Mutations in an antibody Fv modelled against the exodeoxyribonuclease 7 small subunit

The target is the small subunit of exodeoxyribonuclease 7 from Lentisphaerota, or possibly one domain of it. The site is a helical surface rich in glutamate and lysine, together with the N-terminal tail and a connecting loop.

Target: MAEKEMSFEKALERLEAIVNTMENKKLPLDDMIKNYEEGKKLTDFCSKKLTDFEKKIEILVKETDKGPVWSEFKNN

Starting Fv: VH: EVQLQESGAELMKPGASVKISCKATGYDFTGYFLEWIKQRPGHSLEWIGEINPKNGKTYYNEKVKGKVTFTADASSNTAYMQLSSLTSEDSAVYYCARDQSGLEYWGQGTTLTVSS VL: DIELTQSPATLSVTPGDSVSLSCRASQSVDDFLHWYQQKSHESPRLLIKYASLLESGIPSRFSGSGSGTDFTLSINSVETEDFGVYFCQQVYGTSWTFGGGTKLDIK

All structures, and all verdicts on whether binding rises, falls or holds, are computed rather than measured. Each mutant is built on and compared with the baseline, the best design so far. Antibody residues are marked VH or VL and numbered sequentially along each chain; unmarked residues belong to the target.

The first mutant combines VH Y32E with VL G93S. The tyrosine, in CDR-H1, rests against T21, while the CDR-L3 glycine grazes K4, E5 and M6. The modelled interface deteriorates, and no reliable pose emerges. Trading an aromatic ring for a charge may cost the packing on T21, but the two mutations cannot be separated.

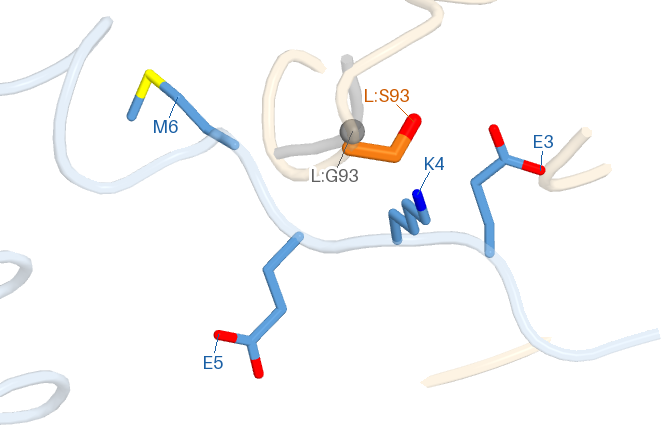
VL G93S beside E3, K4, E5 and M6, with the old side chain gray, the new one orange and target residues blue. Here and below, any dashes link polar atoms that lie close in one sampled model; the text counts only contacts that most of the models share.

VH E50D shortens a CDR-H2 glutamate that forms salt bridges with K10 and R14. The score is essentially unchanged. Aspartate keeps K10 but apparently cannot reach R14, and a backbone hydrogen bond from VL T94 to K4 also goes.

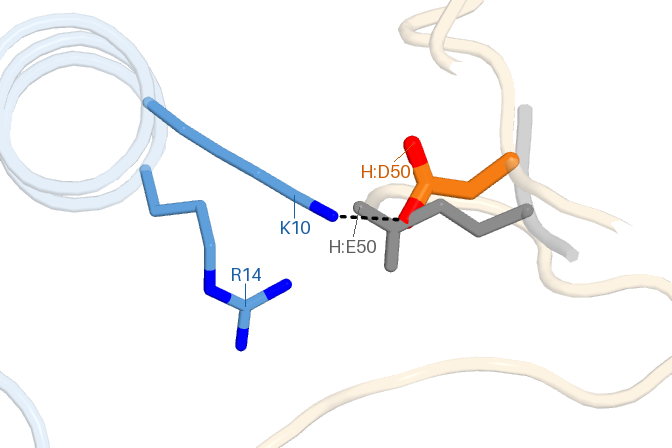
VH E50D with K10 and R14.

VH D28F/VL G93L replaces the CDR-H1 aspartate lying against K25 and the glycine beside the tail. The modelled interface holds level. Phenylalanine settles on T21 and leucine on E3, but VH S101 loses its hydrogen bonds to E38 and VL K49 its salt bridge to E37. Gains and losses may cancel.

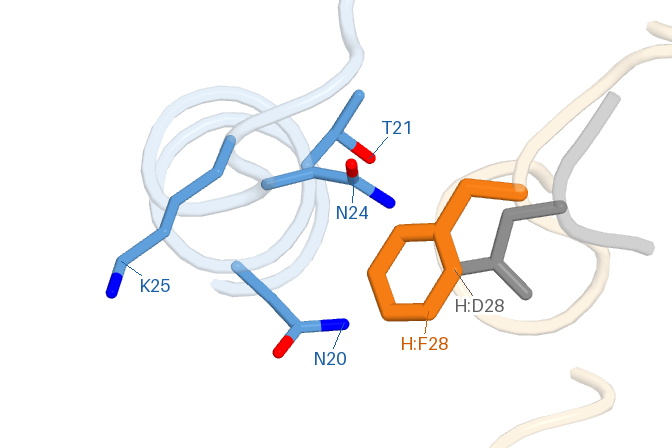
VH D28F near N20, T21, N24 and K25.

VH D28N removes the charge from that same neighbour of K25. By the score, little changes. Asparagine makes no persistent contact, which suggests that this position contributes little.

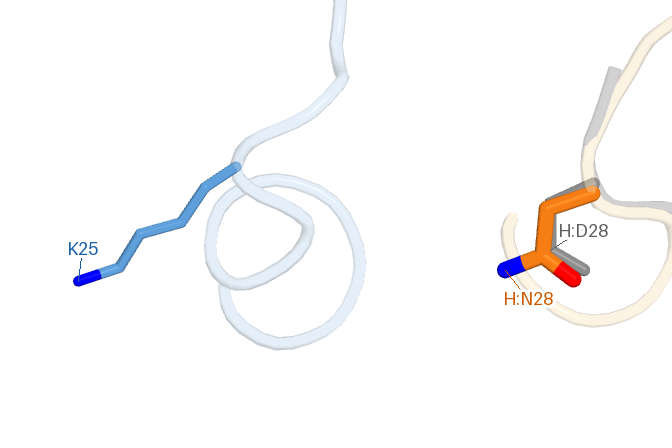
VH D28N with K25.

In VH S101G/VL G93S, the CDR-H3 serine that hydrogen-bonds to E38 is replaced along with the glycine near the tail. The mutant is on a par with the baseline. VH G101 retains the main-chain bond to E38, so the hydroxyl seems dispensable, and VL S93 finds no lasting partner.

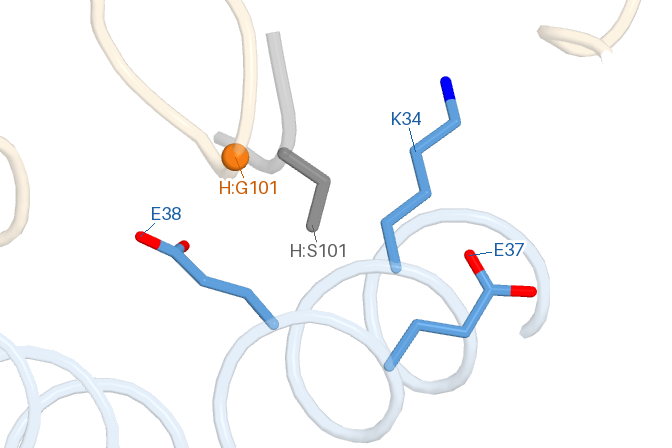
VH S101G among K34, E37 and E38.

VL Y50I/G93A changes the CDR-L2 tyrosine that lies against K41 and, again, the tail-side glycine. The modelled interface deteriorates sharply, leaving no dependable pose. Since VL 93 has accepted serine and leucine in other pairings, suspicion falls on the loss of the ring, whose flat face suits the long lysine side chain.

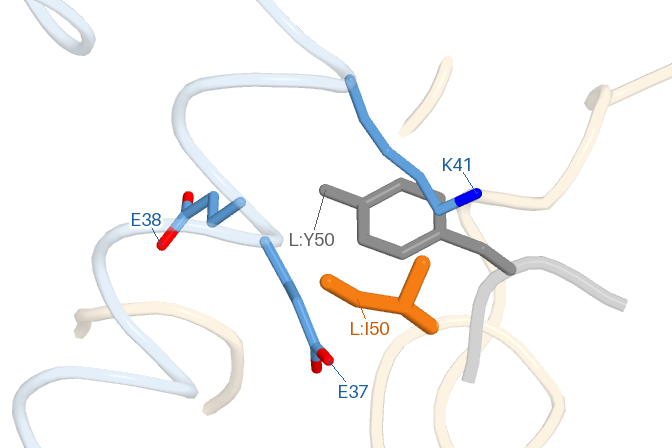
VL Y50I near E37, E38 and K41.

VH F33G/VL L53Y removes a CDR-H1 ring that packs against E13 and R14 and enlarges a CDR-L2 leucine with no stable contact. The result is far inferior by the score, and the Fv cannot be placed with confidence. Glycine probably leaves a gap over the helix, though the added tyrosine may also interfere.

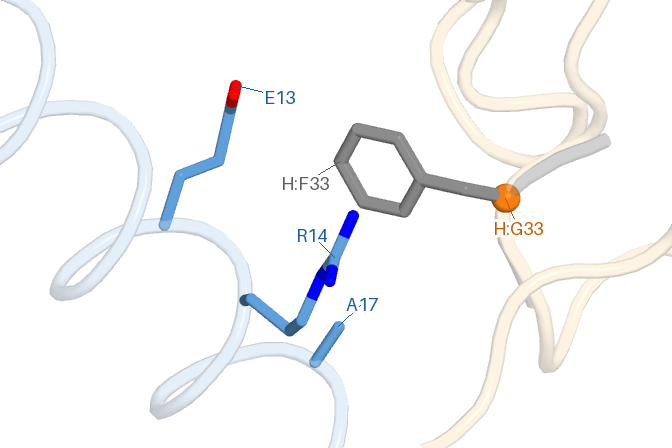
VH F33G near E13, R14 and A17.

VH D28Y/VL F32I alters the aspartate at K25 and a CDR-L1 phenylalanine nestled against M6, K41 and F45. The modelled interface deteriorates and the pose becomes uncertain. VH 28 has already tolerated a ring, so the likelier cause is isoleucine failing to cover this largely hydrophobic patch.

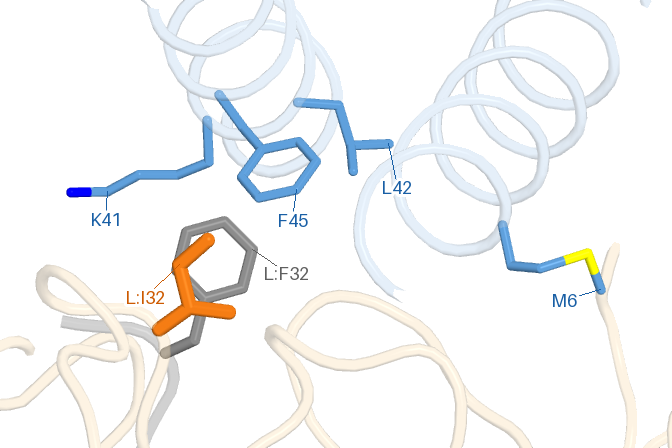
VL F32I near M6, K41, L42 and F45.

VL T94D changes a CDR-L3 threonine that touches K4 and shares a backbone hydrogen bond with it. The modelled interface improves, and this mutant becomes the baseline. Aspartate packs against M6, S7 and K10, hydrogen-bonds to the side chain and backbone of S7, and bonds to K10 through its own backbone. VL Q27 and Y92 take up K4. A short carboxylate suits the exposed amide and hydroxyl groups where a helix begins, which plausibly explains the gain.

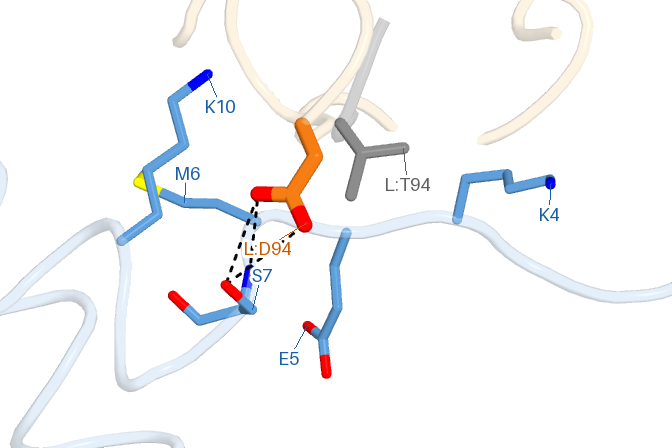
VL T94D with K4, E5, M6, S7 and K10.

VH S101I/VL D31E replaces the serine bonded to E38 and lengthens a CDR-L1 aspartate paired with K41. The score marks it as far inferior, with no trustworthy pose. A branched hydrophobic group may fit poorly among the glutamates, or the longer acid may misalign with K41.

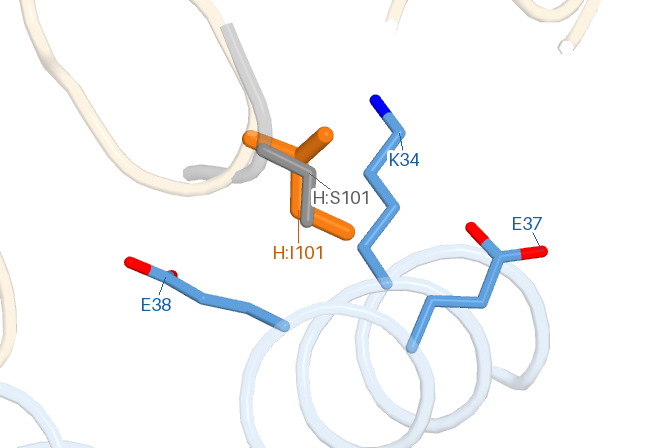
VH S101I among K34, E37 and E38.

VH E104G/VL G93S removes a CDR-H3 salt bridge to K34 and replaces the glycine now skimming E5 and M6. This mutant is superior by the score, and both mutations join the baseline. Neither new residue makes more than glancing contact. However, VH R98 gains a salt bridge to D31, VH Y32 a hydrogen bond to D31, and VH Q100 one to the backbone of N35, while bonds to T21, E13 and E38 lapse. Removing the glutamate may free VH R98 to face the target, although neither mutation is tested alone.

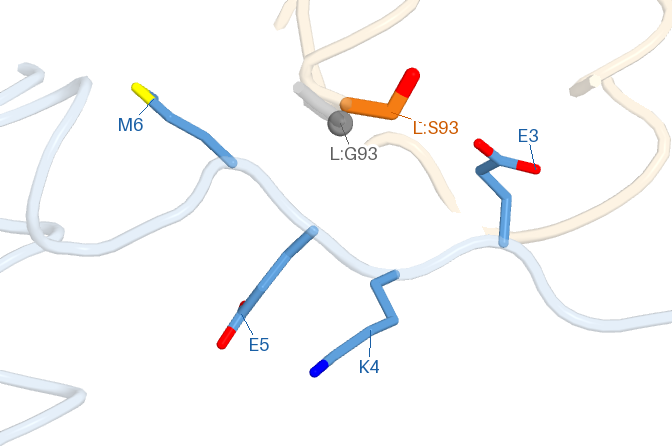
VL G93S beside E3, K4, E5 and M6.

VH R98I/VL Q27V replaces that arginine, which pairs with D31 but sits near the like charge of K34, and a CDR-L1 glutamine that touches A2 and bonds to the backbone of E3. The modelled interface deteriorates greatly. Neither replacement keeps a regular contact, and the VH Y32 bond to D31 and VH Q100 bond to N35 vanish. Both sites appear to need reach and polarity, though either could dominate the loss.

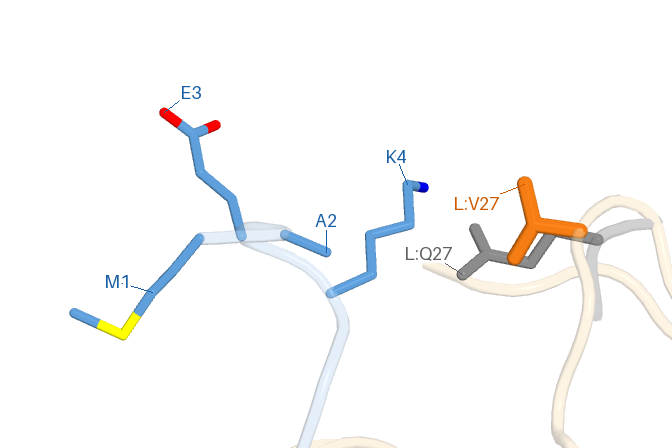
VL Q27V near M1, A2, E3 and K4.

VH K57H/VL Y50R exchanges a CDR-H2 lysine salt-bridged to E13 and the tyrosine against K41. It is much inferior by the score. Histidine merely rests on E13, while arginine still packs on K41 but brings a positive charge beside it. The VH R98 bridge to D31 also breaks. Lost attraction and added repulsion probably compound.

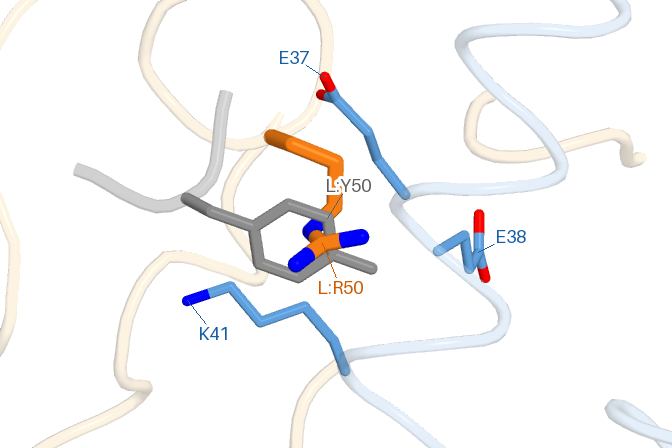
VL Y50R near E37, E38 and K41.

VH D99S/Y105D changes a CDR-H3 aspartate that bridges to R14 but lies close to E38, and a tyrosine that brushes K34. The modelled interface improves, and the pair is carried forward. Serine hydrogen-bonds to R14, while VH D105 has no consistent contact. VH Y32 switches from D31 to N35, and bonds return from VH G31 to T21 and VH N55 to E13. A neutral hydroxyl may satisfy R14 without repelling E38, but the credit belongs to the pair.

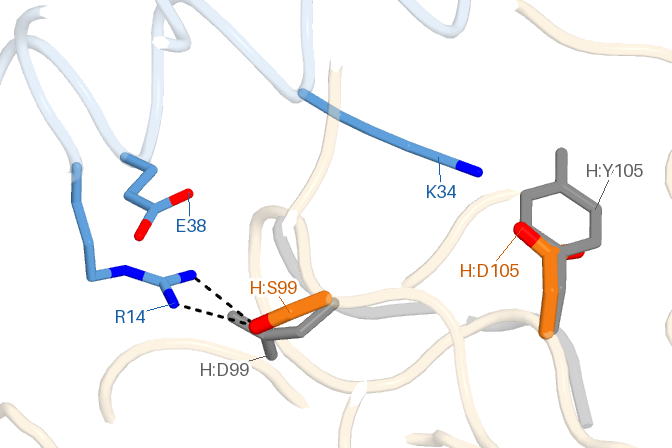
VH D99S/Y105D with R14, K34 and E38.

VH F33I/E35D alters the ring over E13 and R14 and a CDR-H1 glutamate that now forms a salt bridge with R14. The mutant is inferior by the score. Isoleucine touches only R14, the aspartate no longer engages the target, and VH Y32 loses its bond to N35. Both replacements seem too short for these contacts.

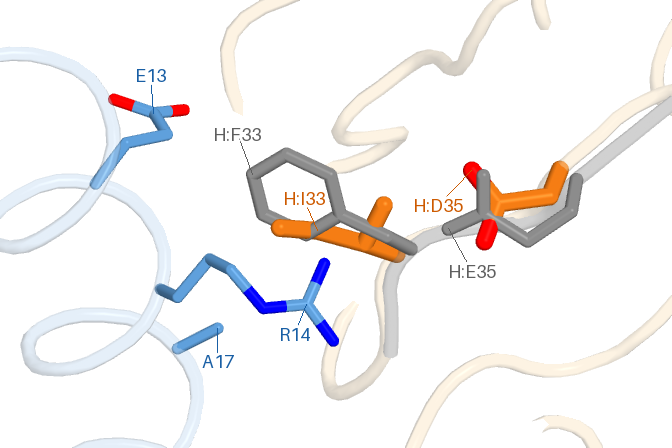
VH F33I/E35D near E13, R14 and A17.

VH F33L/S101N revisits that ring, together with the serine that now lies against K34 and bonds to E37. The modelled interface deteriorates. Asparagine keeps E37 and adds bonds to K34 and E38, but leucine loses E13, and the VH E50 bridge to K10 disappears. Every mutant lacking VH F33 has fared worse, pointing to a need for its broad ring, though each carries another mutation.

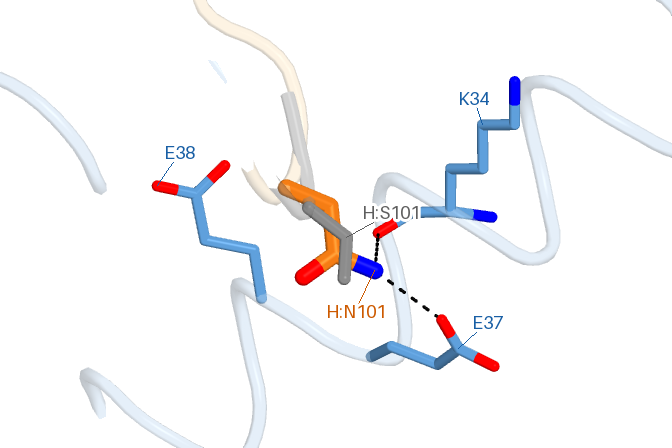
VH S101N among K34, E37 and E38.

VL F32M/S56Y replaces the phenylalanine on M6, K41 and F45 and a CDR-L2 serine at the fringe of D30. By the score, it is inferior. Tyrosine packs against D30, but methionine only skims K41, and VL Q27 lets go of K4. As with isoleucine, a non-aromatic side chain seems unable to span the patch.

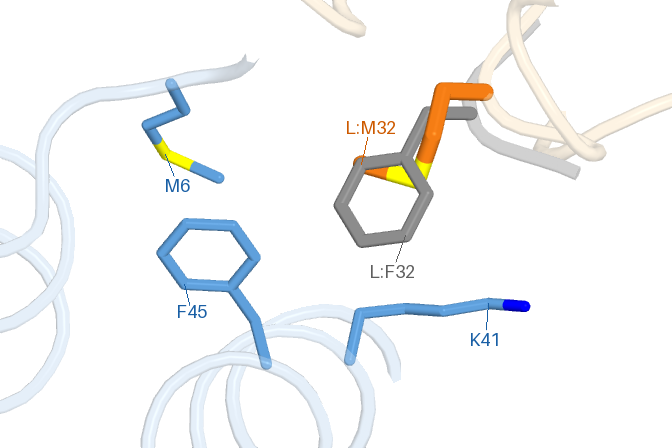
VL F32M near M6, K41 and F45.

VH D28E/Y59F changes the aspartate, now salt-bridged to K25, and a CDR-H2 tyrosine resting on K10. The modelled interface is about as good as before, and the baseline stays. Glutamate makes no sustained contact, while phenylalanine packs against K10 and E13. Neither the K25 bridge nor the tyrosine hydroxyl appears essential.

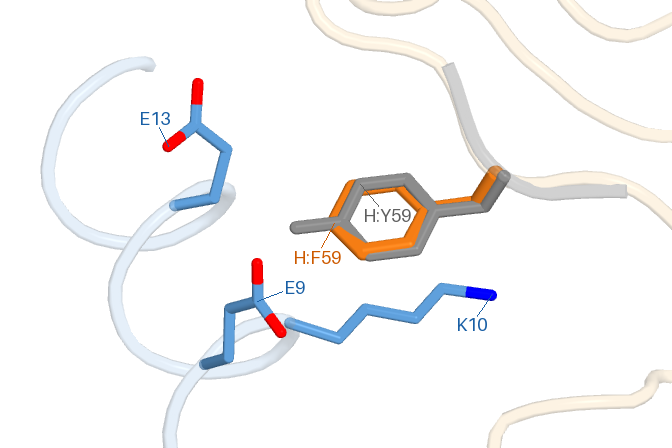
VH Y59F near E9, K10 and E13.

The best design carries VH D99S/E104G/Y105D and VL G93S/T94D. It is far superior to the start by the score, although its predicted interface is only moderately confident.

Final Fv: VH: EVQLQESGAELMKPGASVKISCKATGYDFTGYFLEWIKQRPGHSLEWIGEINPKNGKTYYNEKVKGKVTFTADASSNTAYMQLSSLTSEDSAVYYCARSQSGLGDWGQGTTLTVSS VL: DIELTQSPATLSVTPGDSVSLSCRASQSVDDFLHWYQQKSHESPRLLIKYASLLESGIPSRFSGSGSGTDFTLSINSVETEDFGVYFCQQVYSDSWTFGGGTKLDIK

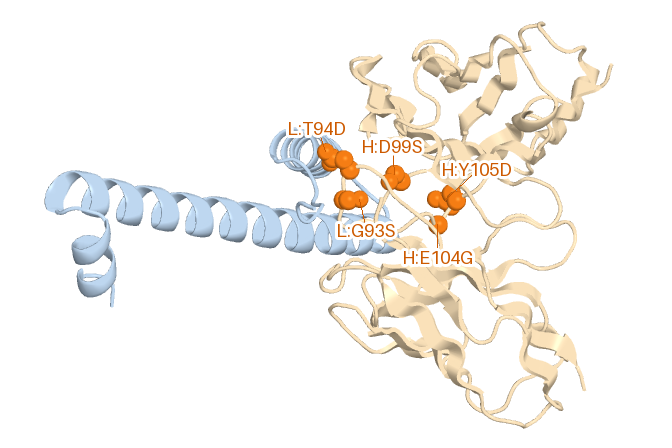
The whole final complex, with the target pale blue, the Fv pale orange and side chains that differ from the start as orange spheres.

The predictions favor aromatic rings at VH 33 over E13 and R14, VL 32 on M6, K41 and F45, VL 50 against K41, and probably VH 32 on T21. Around them, they favor aspartate at VL 94 for S7, arginine at VH 98 for D31, lysine at VH 57 near E9 and E13, a long polar residue at VL 27 for the tail, and acids at VH 35 and VL 31 for R14 and K41. Where opposite target charges crowd CDR-H3, small neutral residues at VH 99, 101 and 104 do well. VH 28 and VL 93 appear permissive, and VH 50 accepts either acid.

The predictions argue against stripping out the rings, placing a positive charge beside K41, or swapping long polar side chains for short hydrophobic ones. Most of these preferences are inferred from paired mutations; only the gain from VL T94D is isolated.